# Editing a minibinder against a universal stress protein

The target is a universal stress protein from an unclassified Hyphomicrobium.

Target sequence: MYKKILLATDGSDLSEVAQSHAIALAKAFGSSVVVIYATPPWSSLVVGDAVVMYPPDDYEQTMDAAAQKLLGKVSDAFKAAGISVEAVHNTDPQAHKAIVETAKAKGCDLIVMGSHGRHGIAGLMLGSVANKTVTHAHVPVLICRT

Starting binder: SAEIIIGKDGKKIIIFIEDFYALIFHNKEEAEEFLKFATLIDEDDNYKYYSLGELLVIQDKDGNLAIRLQ

Here is the predicted structure of the unmutated complex.
């Protein structure tokens, strides 16, 4: 049971807590880990009167570089713990879809993630990504908060 | 602690118990299968406490699970 764990990360302190718990779970079950970083496409960032003059290609290159840096650090932590790890950067307007669909496609049987911030913006609520992931996941979900 | 409503499909409501993180299952049977890998180490009037490697797992009276690093 729990042969493959999906860790969703965004590089926040809360996702570092999720990472630590994913490491402990993977050690306990002998699991491999898939780490996903989901980022929005440029088209999701266009708002009202604001026009982003930054070309789409420069946006993707910037996001790819940030993703590789983050995923490299996270992968190194799993490797140092002796855990087989695969890293995925997924561009999707809906981060929860990227998370759930990757878990299905990779055969993950547990999802580990942060609650996405500071008790949510309205105090004790889950962030929208965590809430939607729990709602739509086909596997158990560990929700970590600080 | 906080309570979180889980979706339309009747899954367990999430409970944050002090410094523990919610482990959310679709049903009680999944939670009990998870606990087969853990060892009961203590019990009080409110909770059962299990050890799982470096993790501490607690179960409330309704069968909800939460975990943290020890």
């Amino acid at each position: 049971m729990y042969k493959k764990i999906l860790l969703a990360t965004d590089g926040s302190d809360l996702s570092e807590v999720a990472q630590s718990h994913a490491i402990a779970l993977a050690k306990a079950f002998g699991s491999s880990v898939v780490v996903i970083y989901a980022t929005p496409p440029w088209s999701s960032l266009v708002v009202g009167d604001a026009v982003v003059m930054y070309p789409p290609d420069d946006y993707e290159q910037t996001m790819d570089a940030a993703a590789q840096k983050l995923l490299g650090k996270v992968s190194d932590a799993f490797k140092a713990a002796g855990i087989s790890v695969e890293a995925v950067h997924n561009t999707d307007p809906q981060a929860h879809k990227a998370i759930v669909e990757t878990a299905k496609a990779k055969g993950c049987d547990l999802i580990v993630m942060g609650s996405h911030g500071r008790h949510g913006i309205a105090g004790l609520m889950l962030g929208s990504v965590a809430n939607k992931t729990v709602t739509h996941a086909h596997v158990p979900v560990l929700i970590c908060r600080t | 602690s906080a309570e979180i409503i889980i979706g339309k499909d009747g899954k367990k409501i999430i409970i944050f118990i002090e410094d523990f993180y919610a482990l959310i299952f679709h049903n009680k049977e999944e939670a009990e299968e998870f606990l087969k890998f853990a060892t009961l180490i203590d019990e009080d009037d409110n909770y059962k406490y299990y050890s799982l490697g470096e993790l501490l797992v607690i179960q409330d009276k309704d069968g909800n699970l939460a975990i943290r690093l020890q």

All structures and binding outcomes here are computed from models of the two proteins together, and none is measured.

## I6V/L23Q/F37M

What happens when the binder takes I6V/L23Q/F37M, spread over its first strand, a loop and its helix?

Result: Predicted binding is far weaker than for the starting design, which remains the running best. Binder Leu23 originally rests on target Leu142, and binder Phe37 on target Met1 and Phe29, but the mutant cannot be placed reliably. A polar glutamine probably suits the leucine patch poorly, though the other edits may contribute.

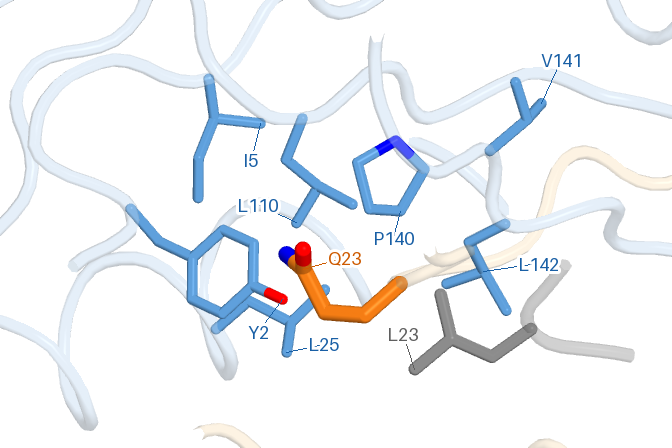
L23Q overlaid on the earlier pose, with the old side chain gray, the new one orange, and target residues including Leu25 and Leu142 blue. In every panel, a dashed line is a polar contact in that particular model; the discussion ignores those that don't recur across predictions.

## I6M/F16Y/L55Q

How does the binder fare with I6M/F16Y/L55Q, two strand edits and one in a loop?

Result: The modelled interface deteriorates sharply, leaving no dependable pose. In the running best, binder Phe16 lies against target Ile143 and Arg145, and binder Leu55 against target Ala24 and Leu25. Both positions gain polar groups, which may be costly to bury.

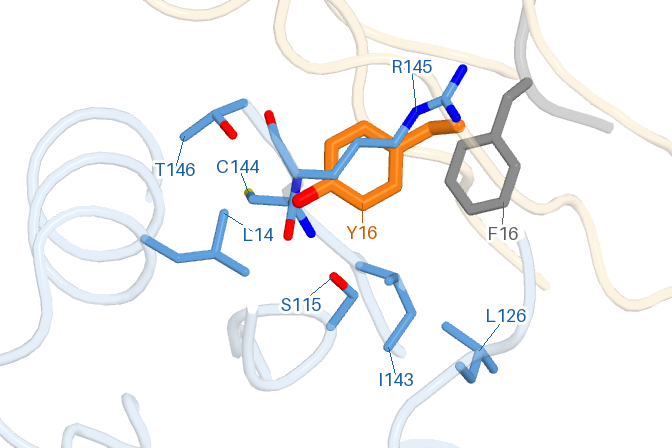
F16Y overlaid on the earlier pose, near target Leu126, Ile143 and Arg145.

## A22M

What does A22M, which lengthens a small loop side chain, do alone?

Result: It is predicted to be severely damaging. Binder Ala22 shares a backbone hydrogen bond with target Ile143, whereas the mutant has no trustworthy placement. Backbones must come close to pair, so there may be little room for methionine.

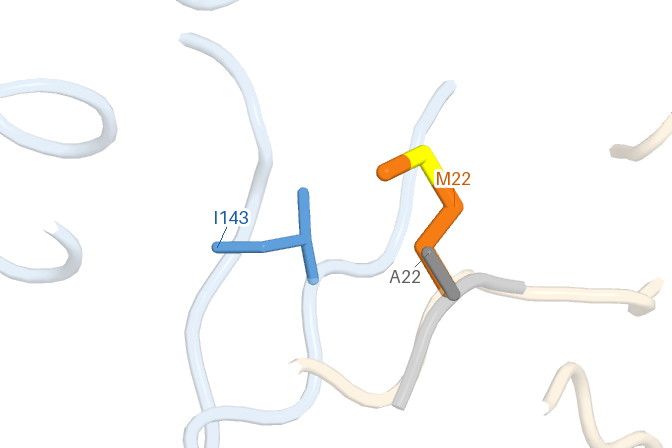
A22M beside target Ile143.

## F25Y/E33R/L69I

What follows from F25Y/E33R/L69I, a charge reversal in the helix with two conservative edits?

Result: The mutant is predicted to bind more weakly. Binder Tyr25 keeps the contact with target Pro140, but Arg33 loses glutamate's contact with target Met1. On the binder's last strand, Ile69 adds target Ala24 but lacks the backbone hydrogen bond to target His21, while binder Ile67 leaves target His21 and Leu25. Isoleucine's branching near the backbone may disturb this strand's fit.

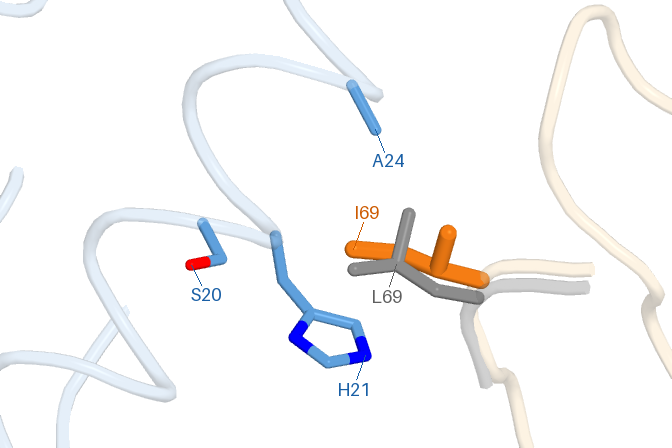
L69I with target Ser20, His21 and Ala24.

## A22K

How does a flexible, positively charged loop residue fare in A22K?

Result: Predicted binding is weaker. The pose becomes uncertain, and with it the backbone bond to target Ile143. Since both lysine and methionine lose to alanine, size is a likelier cause than charge.

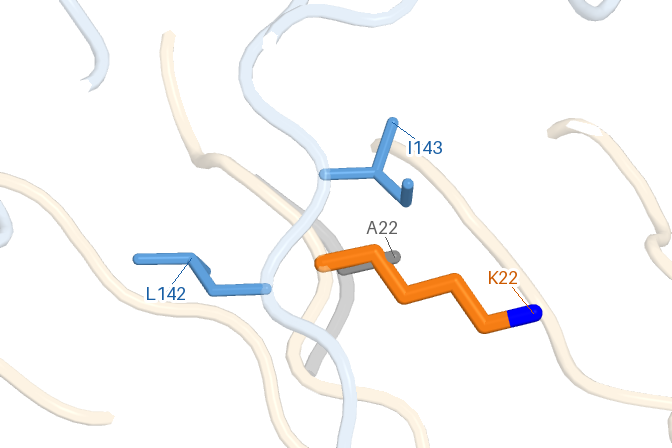
A22K near target Leu142 and Ile143.

## I5S/L23E/F25M

What comes of replacing three hydrophobic binder residues through I5S/L23E/F25M?

Result: The modelled interface deteriorates greatly, and no convincing complex emerges. Binder Ile5 has no consistent partner to lose, but Leu23 and Phe25 cover target Leu142 and Pro140, respectively. Burying glutamate's charge against a leucine is a plausible penalty, although this mutant does not isolate it.

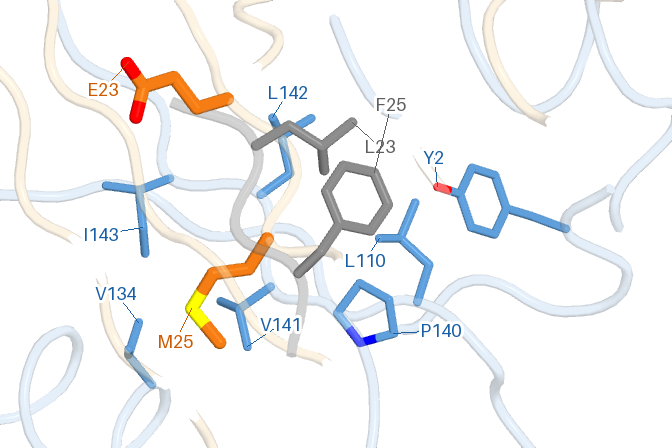
L23E/F25M among target residues including Pro140 and Leu142.

## E33D

Does shortening an acidic side chain on the helix, E33D, make a difference?

Result: The edit is predicted to be tolerated, with no clear gain, and is not kept. Binder Asp33 touches target Met1 as glutamate does, so the extra length seems unnecessary.

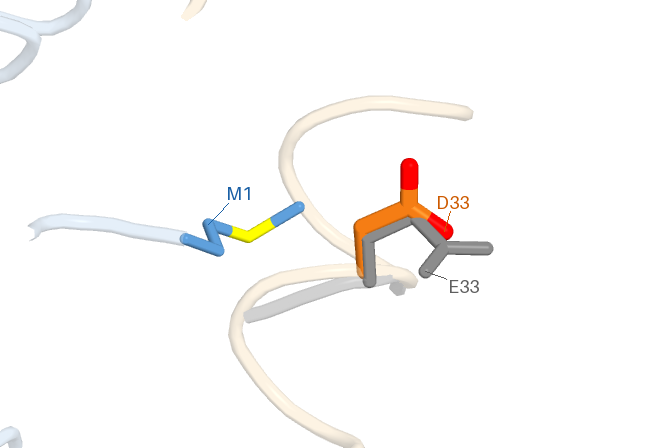
E33D beside target Met1.

## E30D

What does E30D do, about one helical turn away?

Result: Predicted binding is essentially unchanged, and the running best stays. Binder Glu30 only grazes target Tyr2 and Pro140, and Asp30 grazes just the tyrosine. Binder Glu33 also loses target Met1, suggesting that this contact matters little.

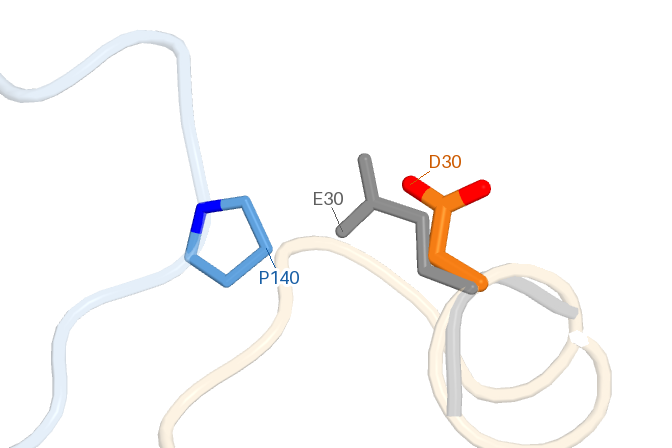
E30D near target Pro140.

## Y21R/F34L/L69I

How does Y21R/F34L/L69I, which removes two aromatic rings, affect the design?

Result: The mutant is predicted to bind far more weakly, and its position is unresolved. In the running best, the loop residue Tyr21 lies against target Val17, His21, Cys144 and Arg145, hydrogen bonding to the Arg145 backbone. Phe34, on the binder's helix, meets target Tyr2 and Phe29. Arginine and leucine may fail to replace these broad, flat surfaces.

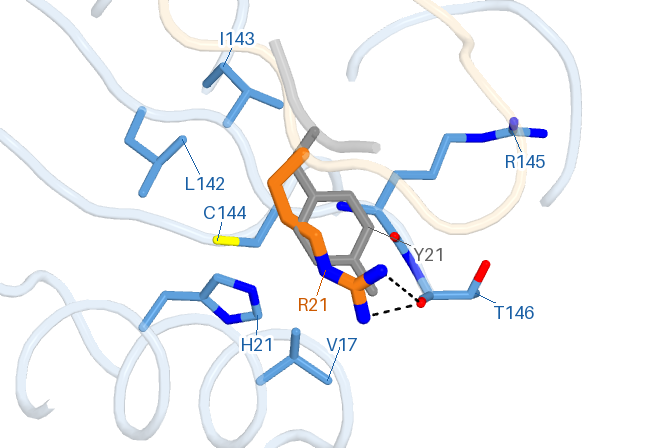
Y21R with target residues including Val17, His21, Cys144 and Arg145.

## E54I

What happens when E54I makes an acidic loop position hydrophobic?

Result: The edit is predicted to be highly damaging. Binder Glu54 forms a salt bridge with target Lys27, which isoleucine cannot do, and the mutant finds no reliable pose. The charge pair probably helps position the binder against this target helix.

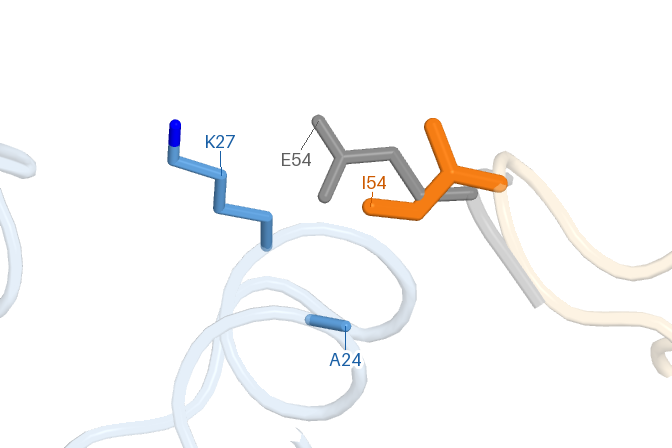
E54I near target Ala24 and Lys27.

## D19G

What is the effect of D19G, which removes a loop side chain altogether?

Result: The modelled interface improves, and this mutant becomes the running best. Neither Asp19 nor Gly19 of the binder touches the target consistently, so contacts do not explain the gain. Glycine permits unusual backbone angles and may relax the loop.

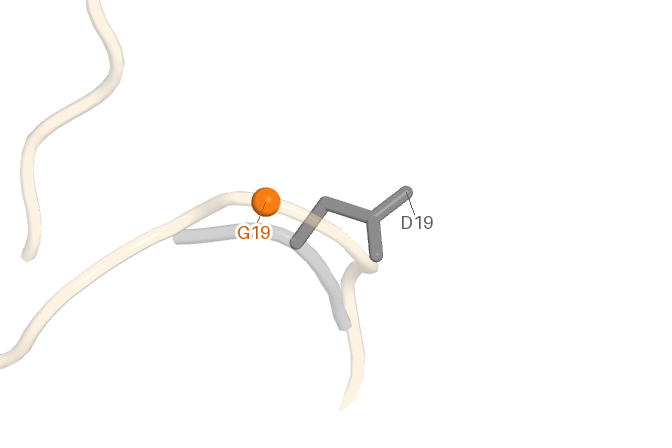
D19G, with no target residue near enough to draw.

## E3D/A22V/R68H

With D19G carried forward, how does E3D/A22V/R68H fare?

Result: Predicted binding is much weaker, without a credible pose. The binder's strand residues Glu3 and Arg68 only brush target Leu124 and His21, respectively. Crowding by valine at binder position 22 would fit the methionine and lysine results, but its share cannot be separated here.

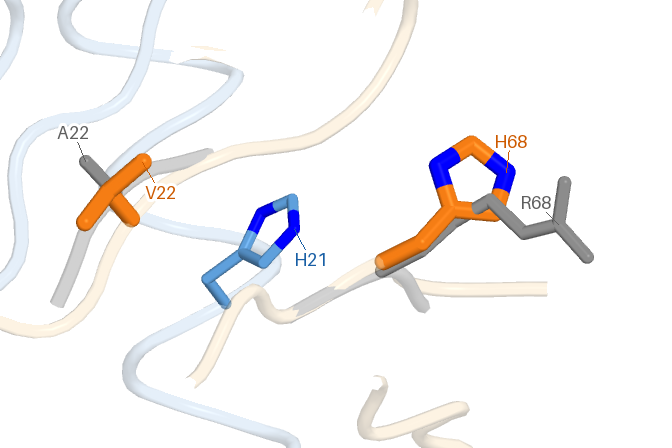
A22V/R68H with target His21.

## I5F/I24L/E54D

What does I5F/I24L/E54D do, given that each residue keeps its hydrophobic or acidic character?

Result: The modelled interface deteriorates. Binder Phe5 settles on target Leu124, Met125 and Leu126, where isoleucine hardly reaches, and binder Leu24 preserves both the packing on target Val134 and the backbone bond to Val141. Binder Asp54, however, loses the salt bridge to target Lys27. Aspartate seems too short, a loss that may outweigh the added packing.

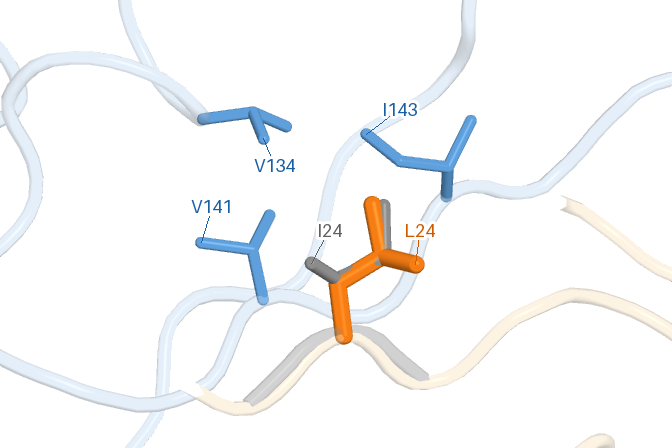
I24L with target Val134, Val141 and Ile143.

## L23I/F34I/R68V

How do three side chains that branch near the backbone fare in L23I/F34I/R68V?

Result: The combination is predicted to be very damaging, and the binder's placement is uncertain. Binder Leu23 ordinarily fits against target Leu142, and binder Phe34 against target Tyr2 and Phe29. Both positions stay hydrophobic, suggesting that shape matters too, although R68V may contribute.

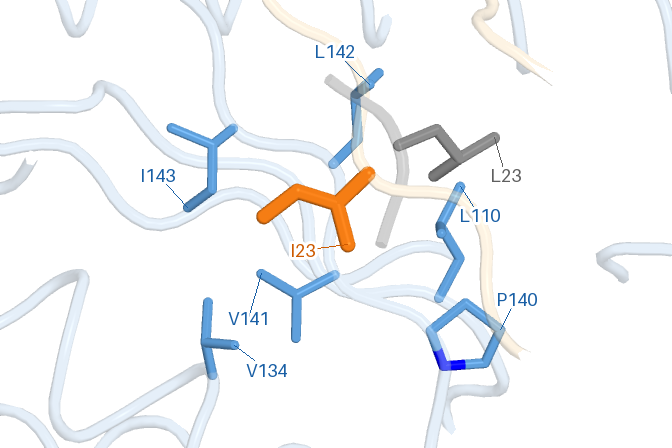
L23I near target residues including Pro140, Val141 and Leu142.

## I6V/Y21F/L55M

What follows from the three conservative edits I6V/Y21F/L55M?

Result: The mutant is predicted to bind much more weakly. Binder Val6 only skims target Val134, on which Ile6 rests in the running best. Yet binder Phe21 keeps tyrosine's partners and adds target Ile143, and binder Met55 still covers target Ala24 and Leu25. These small differences do not readily explain so large a loss.

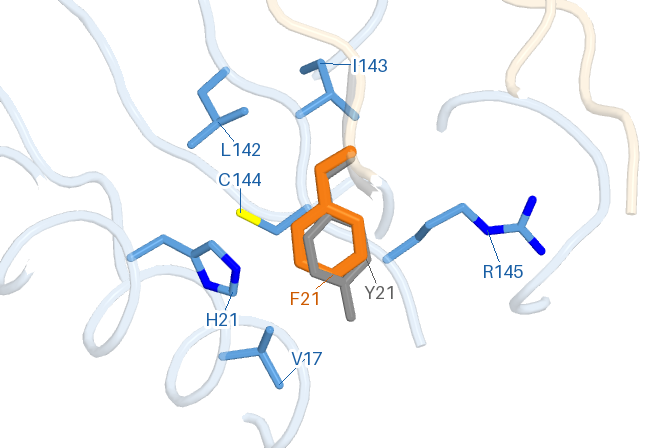
Y21F among target residues including Val17, His21, Ile143 and Cys144.

## I24P

What happens when I24P puts a proline into the binder's loop?

Result: The modelled interface deteriorates severely, with no dependable pose. Binder Ile24 lies on target Val134 and shares a backbone hydrogen bond with target Val141. Proline lacks an amide hydrogen and restricts the backbone, so it probably disrupts that pairing in this version of the loop.

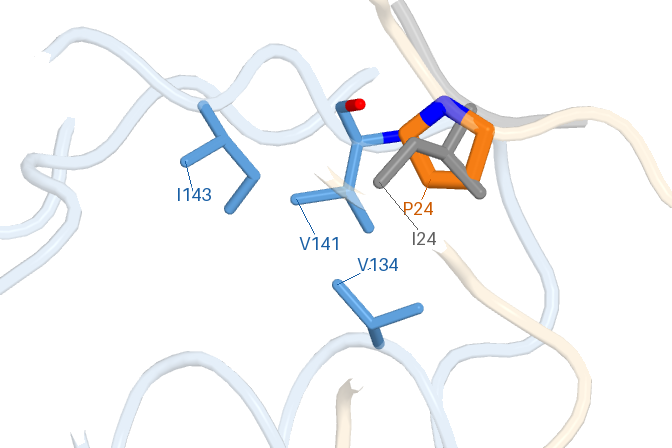
I24P overlaid on the earlier pose, with target Val134, Val141 and Ile143.

## G7D/Y21N/I24P

How does the design fare with G7D/Y21N/I24P, which joins that proline to edits in the first strand and the loop?

Result: The combination is predicted to be advantageous and becomes the running best. The binder shifts on the target. Its Asn21 gives up much of tyrosine's packing, retaining target Cys144, and hydrogen bonds to target His21 and the backbone of Arg145 and Thr146. The backbone of binder Gly19 also bonds to target Thr146.

Binder Pro24 now rests on target Pro140 and Val141, binder Phe25 moves to target Met1, and binder His26 meets target Pro140. The hydrogen bonds to the target backbone at Ala137, Val141 and Ile143 disappear, while binder Asp7 merely brushes target Val134. The new polar network may make the old pairing dispensable and so accommodate proline, but no single edit can take the credit.

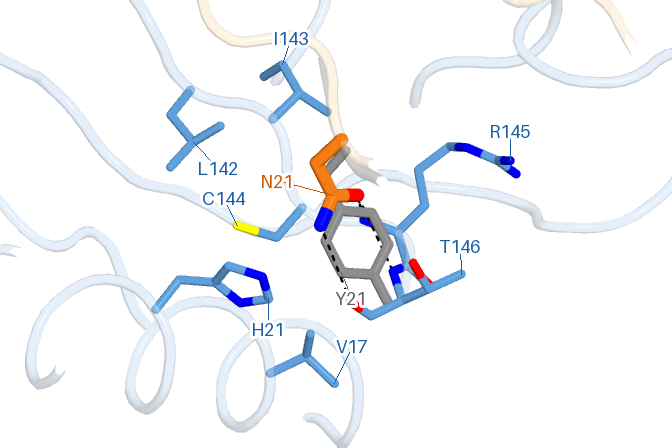
Y21N with target residues including His21, Cys144, Arg145 and Thr146.

## What the predictions favor

The overall best design carries G7D/D19G/Y21N/I24P. Its interface is modelled with confidence, and it is predicted to bind far more tightly than the starting design.

Final binder: SAEIIIDKDGKKIIIFIEGFNALPFHNKEEAEEFLKFATLIDEDDNYKYYSLGELLVIQDKDGNLAIRLQ

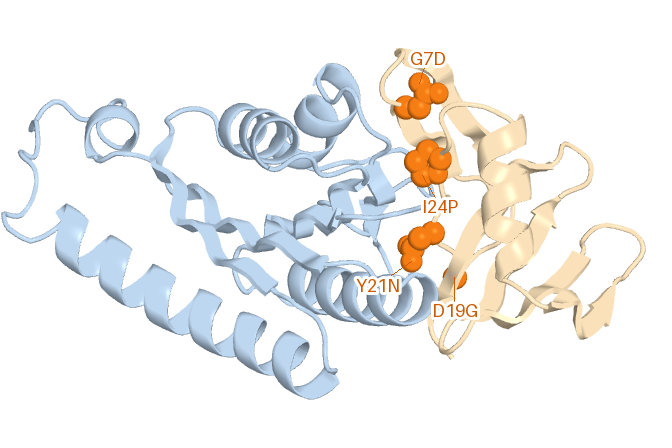
The final complex, with the target pale blue, the binder pale orange and the side chains changed by G7D/D19G/Y21N/I24P as orange spheres.

The predictions favor well-fitted hydrophobic side chains over the target's helix and strand. Binder Leu23 and Ile67 cover target Leu142, while binder Leu52, Leu55 and Leu69 follow the target helix from Ser20 to Phe29. The binder's aromatic Phe25, Phe34 and Phe37 together cover target Met1, Tyr2 and Phe29.

Around this packing, the models favor polar groups with suitable reach: glutamate at binder position 54 for target Lys27 and, in the final pose, binder Glu3 in a salt bridge with target Arg145. In the binder's loop they favor Gly19, and then the hydrogen-bonding Asn21 with Pro24, a pair tested only alongside Asp7.

They disfavor removing the charge at binder position 54, enlarging Ala22 in the original pose, and introducing Pro24 alone. Polar residues at binder positions 23 and 55 and loss of the Phe34 ring also look unfavorable, though that evidence comes only from combined edits.